The target is an mRNA interferase of the RelE/StbE family from Pasteurellaceae, a kind of bacterial toxin that cleaves messenger RNA. The site lies near the start of its sequence, on a largely helical surface bordered by a strand and a short loop, where hydrophobic and charged side chains mingle.

Target sequence: MTYSLVLSSTFTKMFKRIDIRQGERILAFLLDNIDGCEDPRAHGKQLKGELRDKWSYRIGDYRVLASIDDGVVTVTATEVDHRKQVYKRR

Starting antibody Fv: VH: EVQLVESGGGLVQPGGSLRLSCAASGFTVFYGSLHWVRQAPGKGLEWVGLIAPLRGIIIYDPKFQDRATISADNSKNTAYLQMNSLRAEDTAVYYCARLTSSPRPYWGQGTLVTVSS VL: DIQMTQSPSSLSASVGDRVTITCRASRDIDGDLNWYQQKPGKAPKVLIYYAGKLAEGVPSRFSGSGSGTDYTLTISSLQPEDFATYYCLQMWMLPATFGQGTKVEIK

Predicted starting complex, target first:
């Protein structure tokens, strides 16, 4: 049983702002490790608090947030951001 | 299993045009970036360009900018390279590939384009 | 554009030899360099990604190193199946560019 990757419209909007080089790394991770995988949780961390139904994947200085739906065997990437730049300047 | 299969090569007269196809299976072309790379007989590898459908980006090596068109059809999970104004020096094997900095890049087996002189 | 200069263009070696191939970039590429192996009539196959990381299924006799502008592929003990042409690729800046290749031949 393998999970399918889906990218949300919110993810896509945020992703388009990332430079091409880093974007290639992020997509490679998702396609190589998450799309078609048997255990999407092995590659990430469950978030805490209000976001405890979300999972986080780290690719360099970027973070991808996702929800995992075991019922339809789908991982939905919902957000991506640059952790270092966001926290350092804002 | 991921596969990339190029097709559409063949013999073309100078000044002609050709459209190459790259059919993907085992992953979705829309999410990935596909690169076109060529290799003339006995020569090295040369990057032609890429399409990143998710981003809406198409980028070419400047030497091909004015006569190459890269596109994708998401419903067919296929990317395309259209080459116009072909010359003898365009004779090459054309590959589509995922050229990511990752442990699992994928290359097609290539399709030969011969431009007769 | 970033130019990649590969050295040597060709070499002859015997089974068991240590082989070293270098790539120099015309500017800093921050380790965004892959090494590919290509045998006649075949598509290239990745050996090393991100300068020093070994791709899946690639034997440990292959290693990569380097930073900035200077990168090296090393084969610690050449095997019969390693006679091929090797290319480096930078993707730090587009257009992506390959080195001109290094042909490794049987002595």

H: and L: mark the antibody's heavy and light chains, and residues without a prefix belong to the target. Numbering runs sequentially along each chain, not by an antibody scheme. All structures and binding outcomes here are computed, and none has been measured. Each design is compared with the parent sequence, the best one so far, and its edits carry forward only if it improves on that parent.

## Design 1: H:H35R

H:H35, in CDR-H1, only grazes E24. With H:H35R in its place, predicted binding is weaker than that of the parent sequence.

The variant yields no reliable model of the complex. Arginine could in principle pair with glutamate, but it may be too long for this position at the base of the loop.

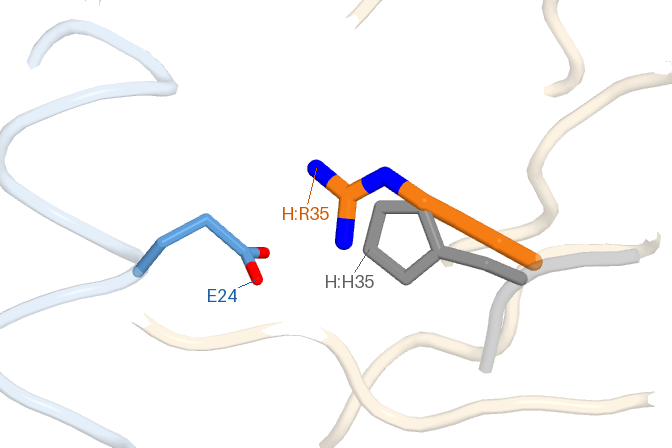
H:H35R overlaid on the parent's pose near E24, with the old side chain gray, the new one orange and target residues blue. In every panel, a dashed line is a polar contact in that particular model; the description keeps to bonds found in a majority of the models.

## Design 2: H:R55K

H:R55, in CDR-H2, rests against F15 and I20 and hydrogen bonds to the backbone of I18 and D19. The computed verdict on H:R55K is an impaired binder.

No dependable pose emerges. Lysine keeps the charge but offers fewer hydrogen bonding options, which may matter in this parent's particular fit against the target loop.

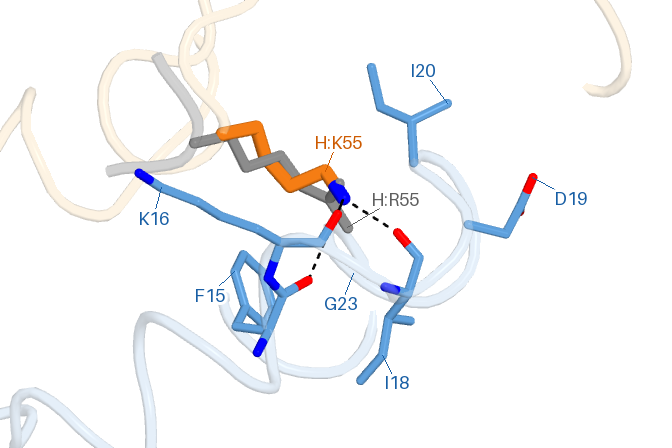
H:R55K beside F15, K16, I18, D19 and I20.

## Design 3: L:D32E

L:D32, in CDR-L1, brushes R21. So, L:D32E versus the parent sequence: they are predicted to bind about the same.

The glutamate brushes R25 instead, and L:L94 loses its packing against I20. Trading one glancing contact with arginine for another apparently gains little, and the parent stays.

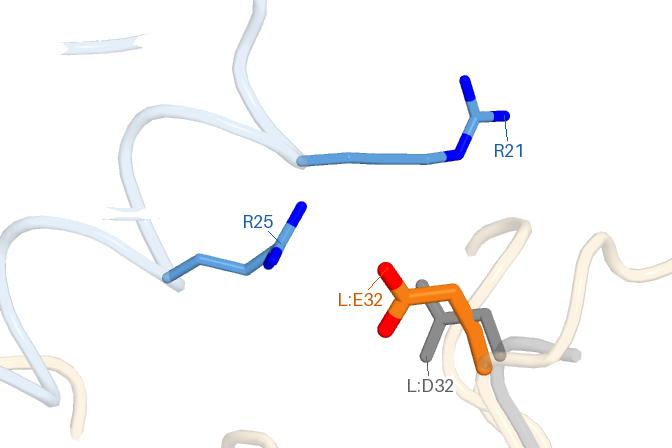
L:D32E with R21 and R25.

## Design 4: H:Y31R + H:S102T

H:Y31, in CDR-H1, leans on L7 of the target strand, while H:S102, in CDR-H3, hydrogen bonds to D32. If both edits are made, the target is expected to find the antibody a looser partner.

The complex cannot be modelled with confidence. Replacing an aromatic ring with a charge beside leucine is a plausible cost, but threonine's extra methyl group could also contribute.

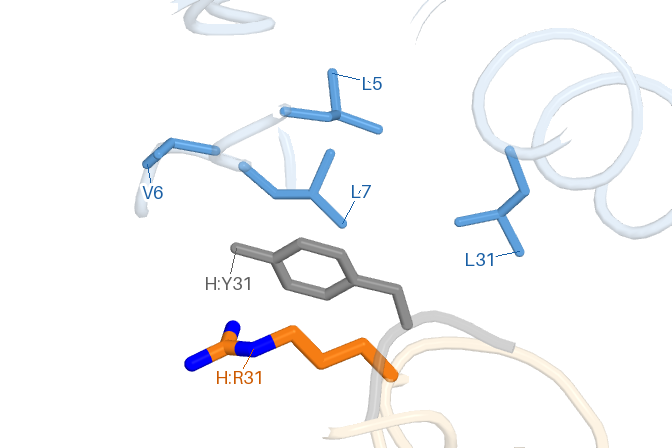
H:Y31R next to L5, V6, L7 and L31.

## Design 5: H:R98N

H:R98, in CDR-H3, lies against L31 and forms a salt bridge with D32. Modelled binding of the H:R98N variant falls below that of the parent sequence.

There is no trustworthy pose to inspect. Arginine serves a hydrophobic neighbour with its long stem and an acidic one with its tip, and short, neutral asparagine probably does neither job.

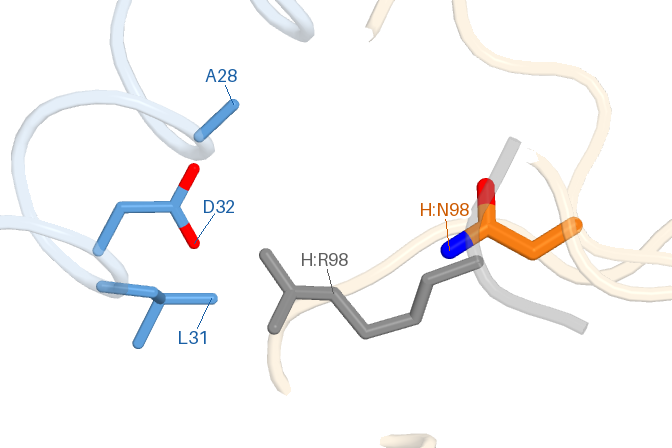
H:R98N with A28, L31 and D32.

## Design 6: H:R104S + L:W92Y

H:R104, in CDR-H3, makes slight contact with D32, and L:W92, in CDR-L3, packs against R21. The prediction for this pair is a poorer binder.

The model settles on no convincing arrangement. One edit removes a positive charge near an aspartate and the other shrinks the ring beside an arginine, so either could be responsible.

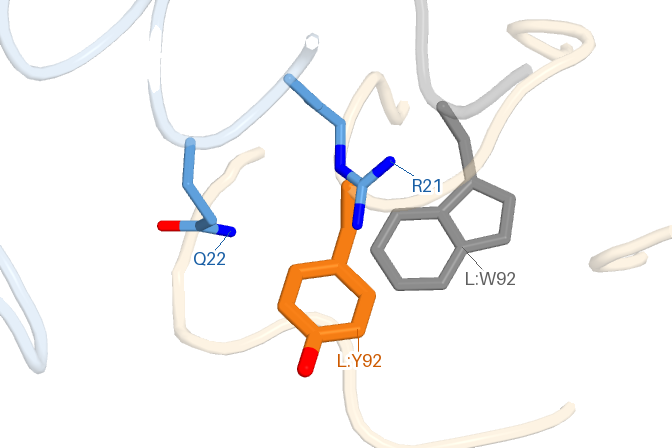
L:W92Y near R21 and Q22.

## Design 7: H:Y31F + H:R104Y

H:Y31 packs against L7, and H:R104 sits at the fringe of D32. Set against the parent sequence, this variant is predicted to bind more weakly.

Its placement on the target is uncertain. Phenylalanine keeps the ring at H:31, so the cost may lie in the missing hydroxyl, the lost charge at H:104, or both.

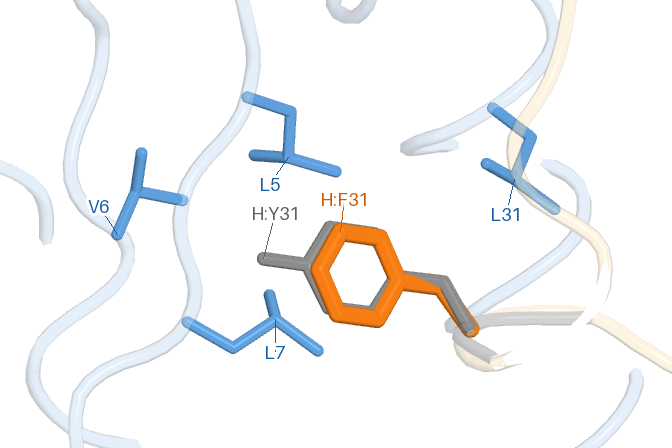
H:Y31F beside L5, V6, L7 and L31.

## Design 8: H:L54R

H:L54, in CDR-H2, nestles among T12, F15 and L27. With H:L54R built in, the antibody is expected to hold the target more loosely.

No credible pose is found. This patch is largely nonpolar, and arginine would likely bury a charge there with nothing to balance it.

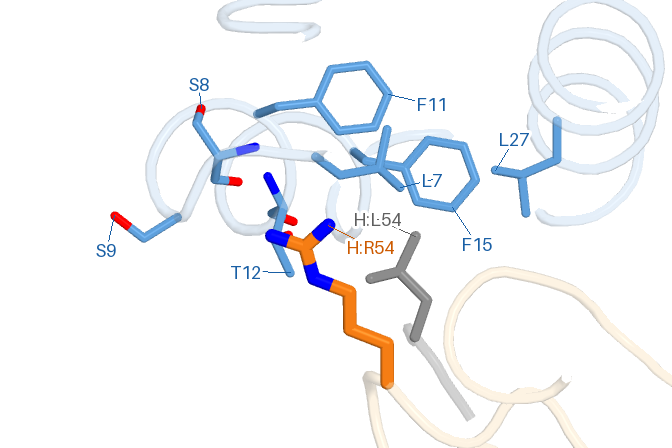
H:L54R overlaid on the parent's pose, with L7, F11, T12, F15 and L27 among the surrounding residues.

## Design 9: H:G32A

H:G32, in CDR-H1, is only just in contact with L31. Predicted binding of H:G32A is stronger than that of the parent sequence, and the edit is carried forward.

Alanine still only grazes L31, so the changes lie elsewhere. H:T28 gains side chain and backbone hydrogen bonds to D35, and H:T100 gains one to E24. Meanwhile, H:S102 loses its bond to D32 and L:L94 its packing against I20. Alanine is less flexible than glycine and may steady the loop in a useful shape.

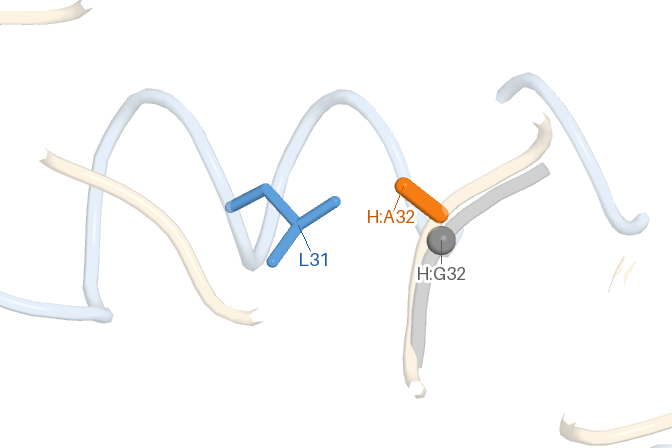
H:G32A with L31.

## Design 10: H:S33G + H:S102R

H:S33, in CDR-H1, hydrogen bonds to E24, while H:S102 now only skims A28 and D32. The computed verdict on the pair is a weakened binder.

The variant has no well-defined pose. Glycine removes a hydroxyl that serves E24 and may loosen the loop, while arginine may crowd the target helix. The two effects cannot be separated here.

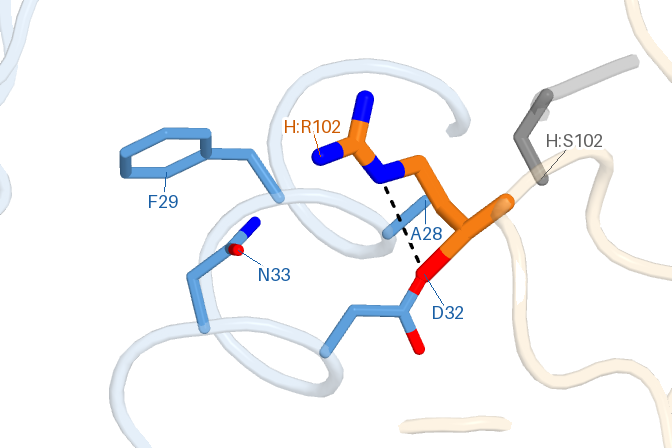
H:S102R near A28, F29, D32 and N33.

## Design 11: H:G26K

H:G26, in CDR-H1, lightly touches D35. So, H:G26K versus the parent sequence: predicted binding is much the same.

The lysine makes no lasting contact with the target and probably points into solvent. An opposite charge nearby does not guarantee a salt bridge, and the edit is not kept.

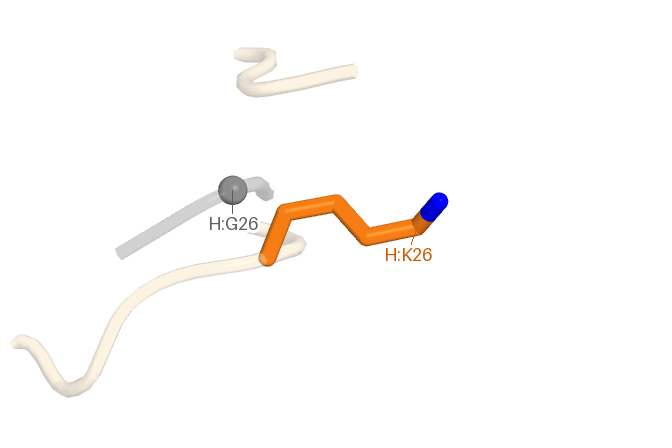
H:G26K, with no target residue close enough to be drawn.

## Design 12: H:A52I + L:A96S

Neither H:A52, in CDR-H2, nor L:A96, in CDR-L3, has a steady contact with the target. With both edits, the target is predicted to find the antibody a far tighter partner, and this becomes the parent sequence.

H:I52 packs against E24, and L:S96 hydrogen bonds to R21. Around them, H:S33 gains packing against E24, H:H35 hydrogen bonds to it, and H:R55 bonds to the backbone of K16. The bonds from H:T28 to D35 disappear, as does the packing of H:L54 against L27.

Both edits seem to fill unused space, isoleucine covering the carbon stem of glutamate and serine giving arginine a polar partner. Since they arrive together, neither can take the credit alone.

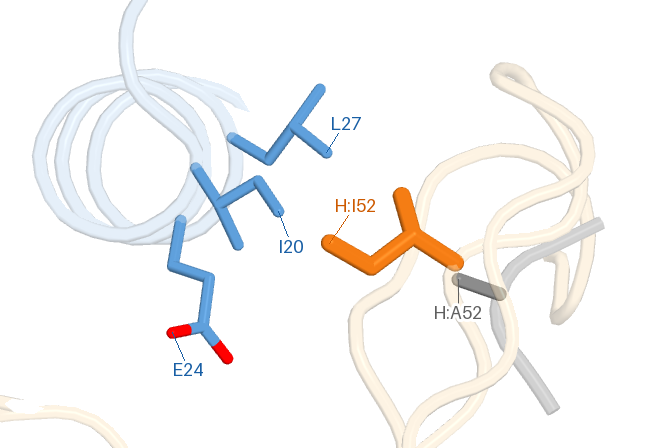
H:A52I with I20, E24 and L27.

## Design 13: H:L54R + L:Y50E

H:L54 now contacts L7, T12 and F15, while L:Y50, in CDR-L2, both packs against R25 and hydrogen bonds to it. Modelled binding of this variant is far weaker than that of the parent sequence.

No reliable complex results. H:L54R was already unfavorable alone, which fits a nonpolar patch rejecting charge. Glutamate might pair with R25 but gives up the ring's broad surface, and its share of the loss is unknown.

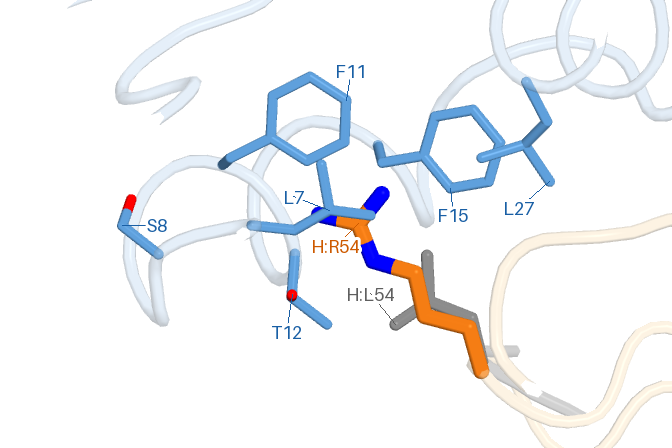
H:L54R overlaid on the parent's pose near L7, S8, F11, T12, F15 and L27.

## Design 14: H:R98S + H:T100I

H:R98 holds L31 and D32, and its CDR-H3 neighbour H:T100 lies against E24, R25 and A28. The computed verdict is a severely impaired binder.

H:S98 has no steady target contact, and H:I100 retains only E24. H:Y106 gains a hydrogen bond to D32, but H:Y31 loses its bond to the L7 backbone, H:R104 its bond to N33, and H:L54 its packing against T12. Losing the salt bridge is a likely cause, as with H:R98N, though isoleucine may also fit poorly.

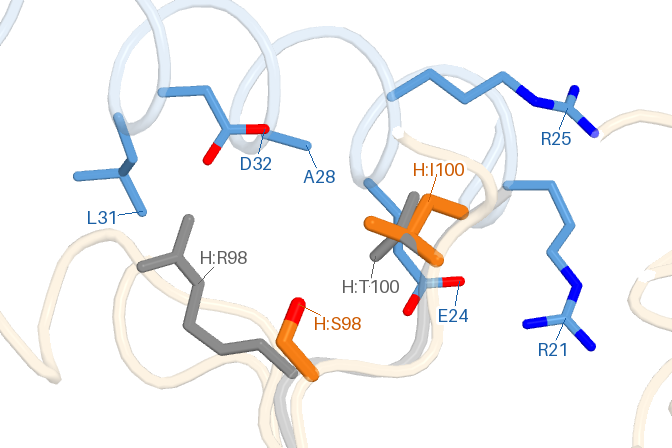
H:R98S + H:T100I with R21, E24, R25, A28, L31 and D32.

## Design 15: H:Y31K

H:Y31 now spreads across L5, V6, L7 and L31 and hydrogen bonds to the L7 backbone. So, H:Y31K versus the parent sequence: the variant is predicted to bind more weakly.

Lysine keeps contact with L31, bonds to the L5 backbone and forms a salt bridge with D35, but no longer packs along the strand. The new charge pair apparently cannot replace tyrosine's combination of ring and hydroxyl, a reading consistent with the designs carrying arginine or phenylalanine here.

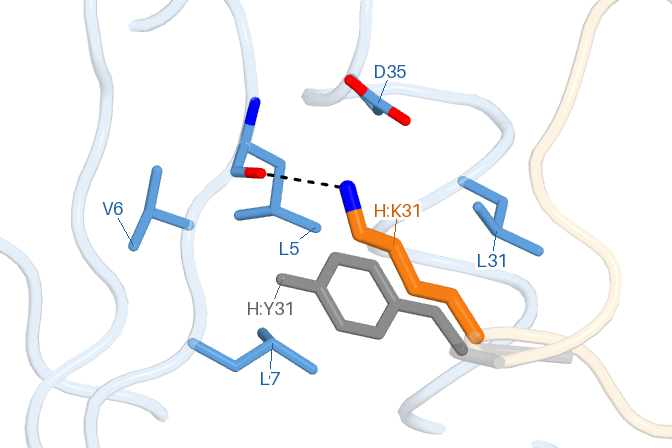
H:Y31K with L5, V6, L7, L31 and D35.

## Design 16: H:R55K + L:M93S

H:R55 packs against F15 and K16 and bonds to the backbone of K16 and I18. L:M93, in CDR-L3, hydrogen bonds to R21 through its own backbone. With both edits, the target is expected to find the antibody a tighter partner, and both are kept.

H:K55 preserves those backbone bonds and packs against F15 and I20, while H:I59 takes over from H:I57 against I20. L:S93 keeps the backbone bond to R21. These modest shifts do not clearly explain the gain. H:R55K alone was unfavorable in the starting antibody, so its effect may depend on the intervening edits, or L:M93S may supply the benefit.

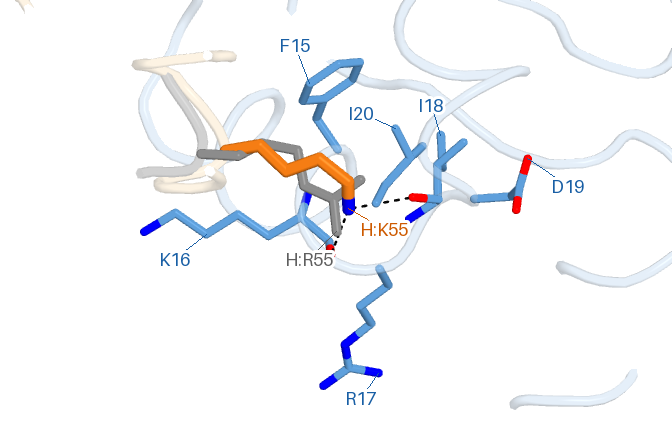
H:R55K with F15, K16, R17, I18, D19 and I20.

## What the target wants

The best design carries H:G32A + H:A52I + H:R55K + L:M93S + L:A96S. It has a confidently modelled interface and is predicted to bind far better than the starting antibody.

Final sequence: VH: EVQLVESGGGLVQPGGSLRLSCAASGFTVFYASLHWVRQAPGKGLEWVGLIIPLKGIIIYDPKFQDRATISADNSKNTAYLQMNSLRAEDTAVYYCARLTSSPRPYWGQGTLVTVSS VL: DIQMTQSPSSLSASVGDRVTITCRASRDIDGDLNWYQQKPGKAPKVLIYYAGKLAEGVPSRFSGSGSGTDYTLTISSLQPEDFATYYCLQMWSLPSTFGQGTKVEIK

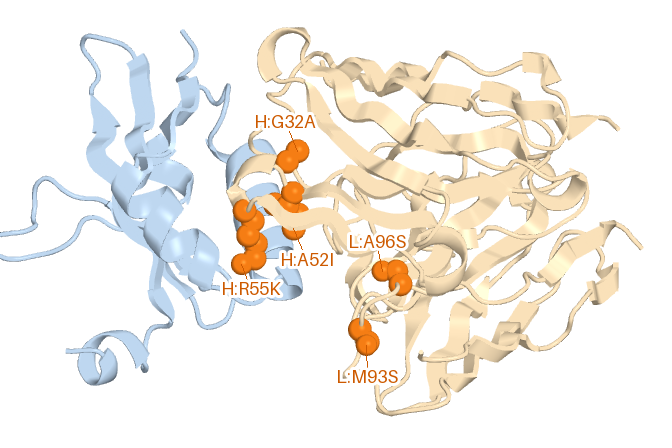
The whole final complex, with the target pale blue, the antibody pale orange and side chains that differ from the start as orange spheres.

On the target's hydrophobic surface, the predictions favor tyrosine at H:31 along L5 to L7 and leucine at H:54 against L7, T12 and F15. They favor arginine at H:98, spanning L31 and D32, with H:R104 reaching D32 and N33. A long, basic side chain at H:55 meets the backbone of K16 and I18, with the choice of lysine or arginine depending on context.

The charged residues in the middle of the site appear to want both packing and hydrogen bonds. E24 receives these from H:S33, H:H35, H:I52 and H:T100. R21 receives them from CDR-L3, including L:S96, and R25 from L:Y50, alongside a salt bridge with L:D32. Alanine is favored over glycine at H:32, perhaps for loop shape.

The predictions argue against charge at H:31 or H:54, a short side chain at H:98 and arginine at H:35. Adding or extending a charge at the rim brings no computed benefit at H:26 or L:32. The largest predicted gain comes from modestly enlarging two small residues that face E24 and R21, while keeping the main anchors in place.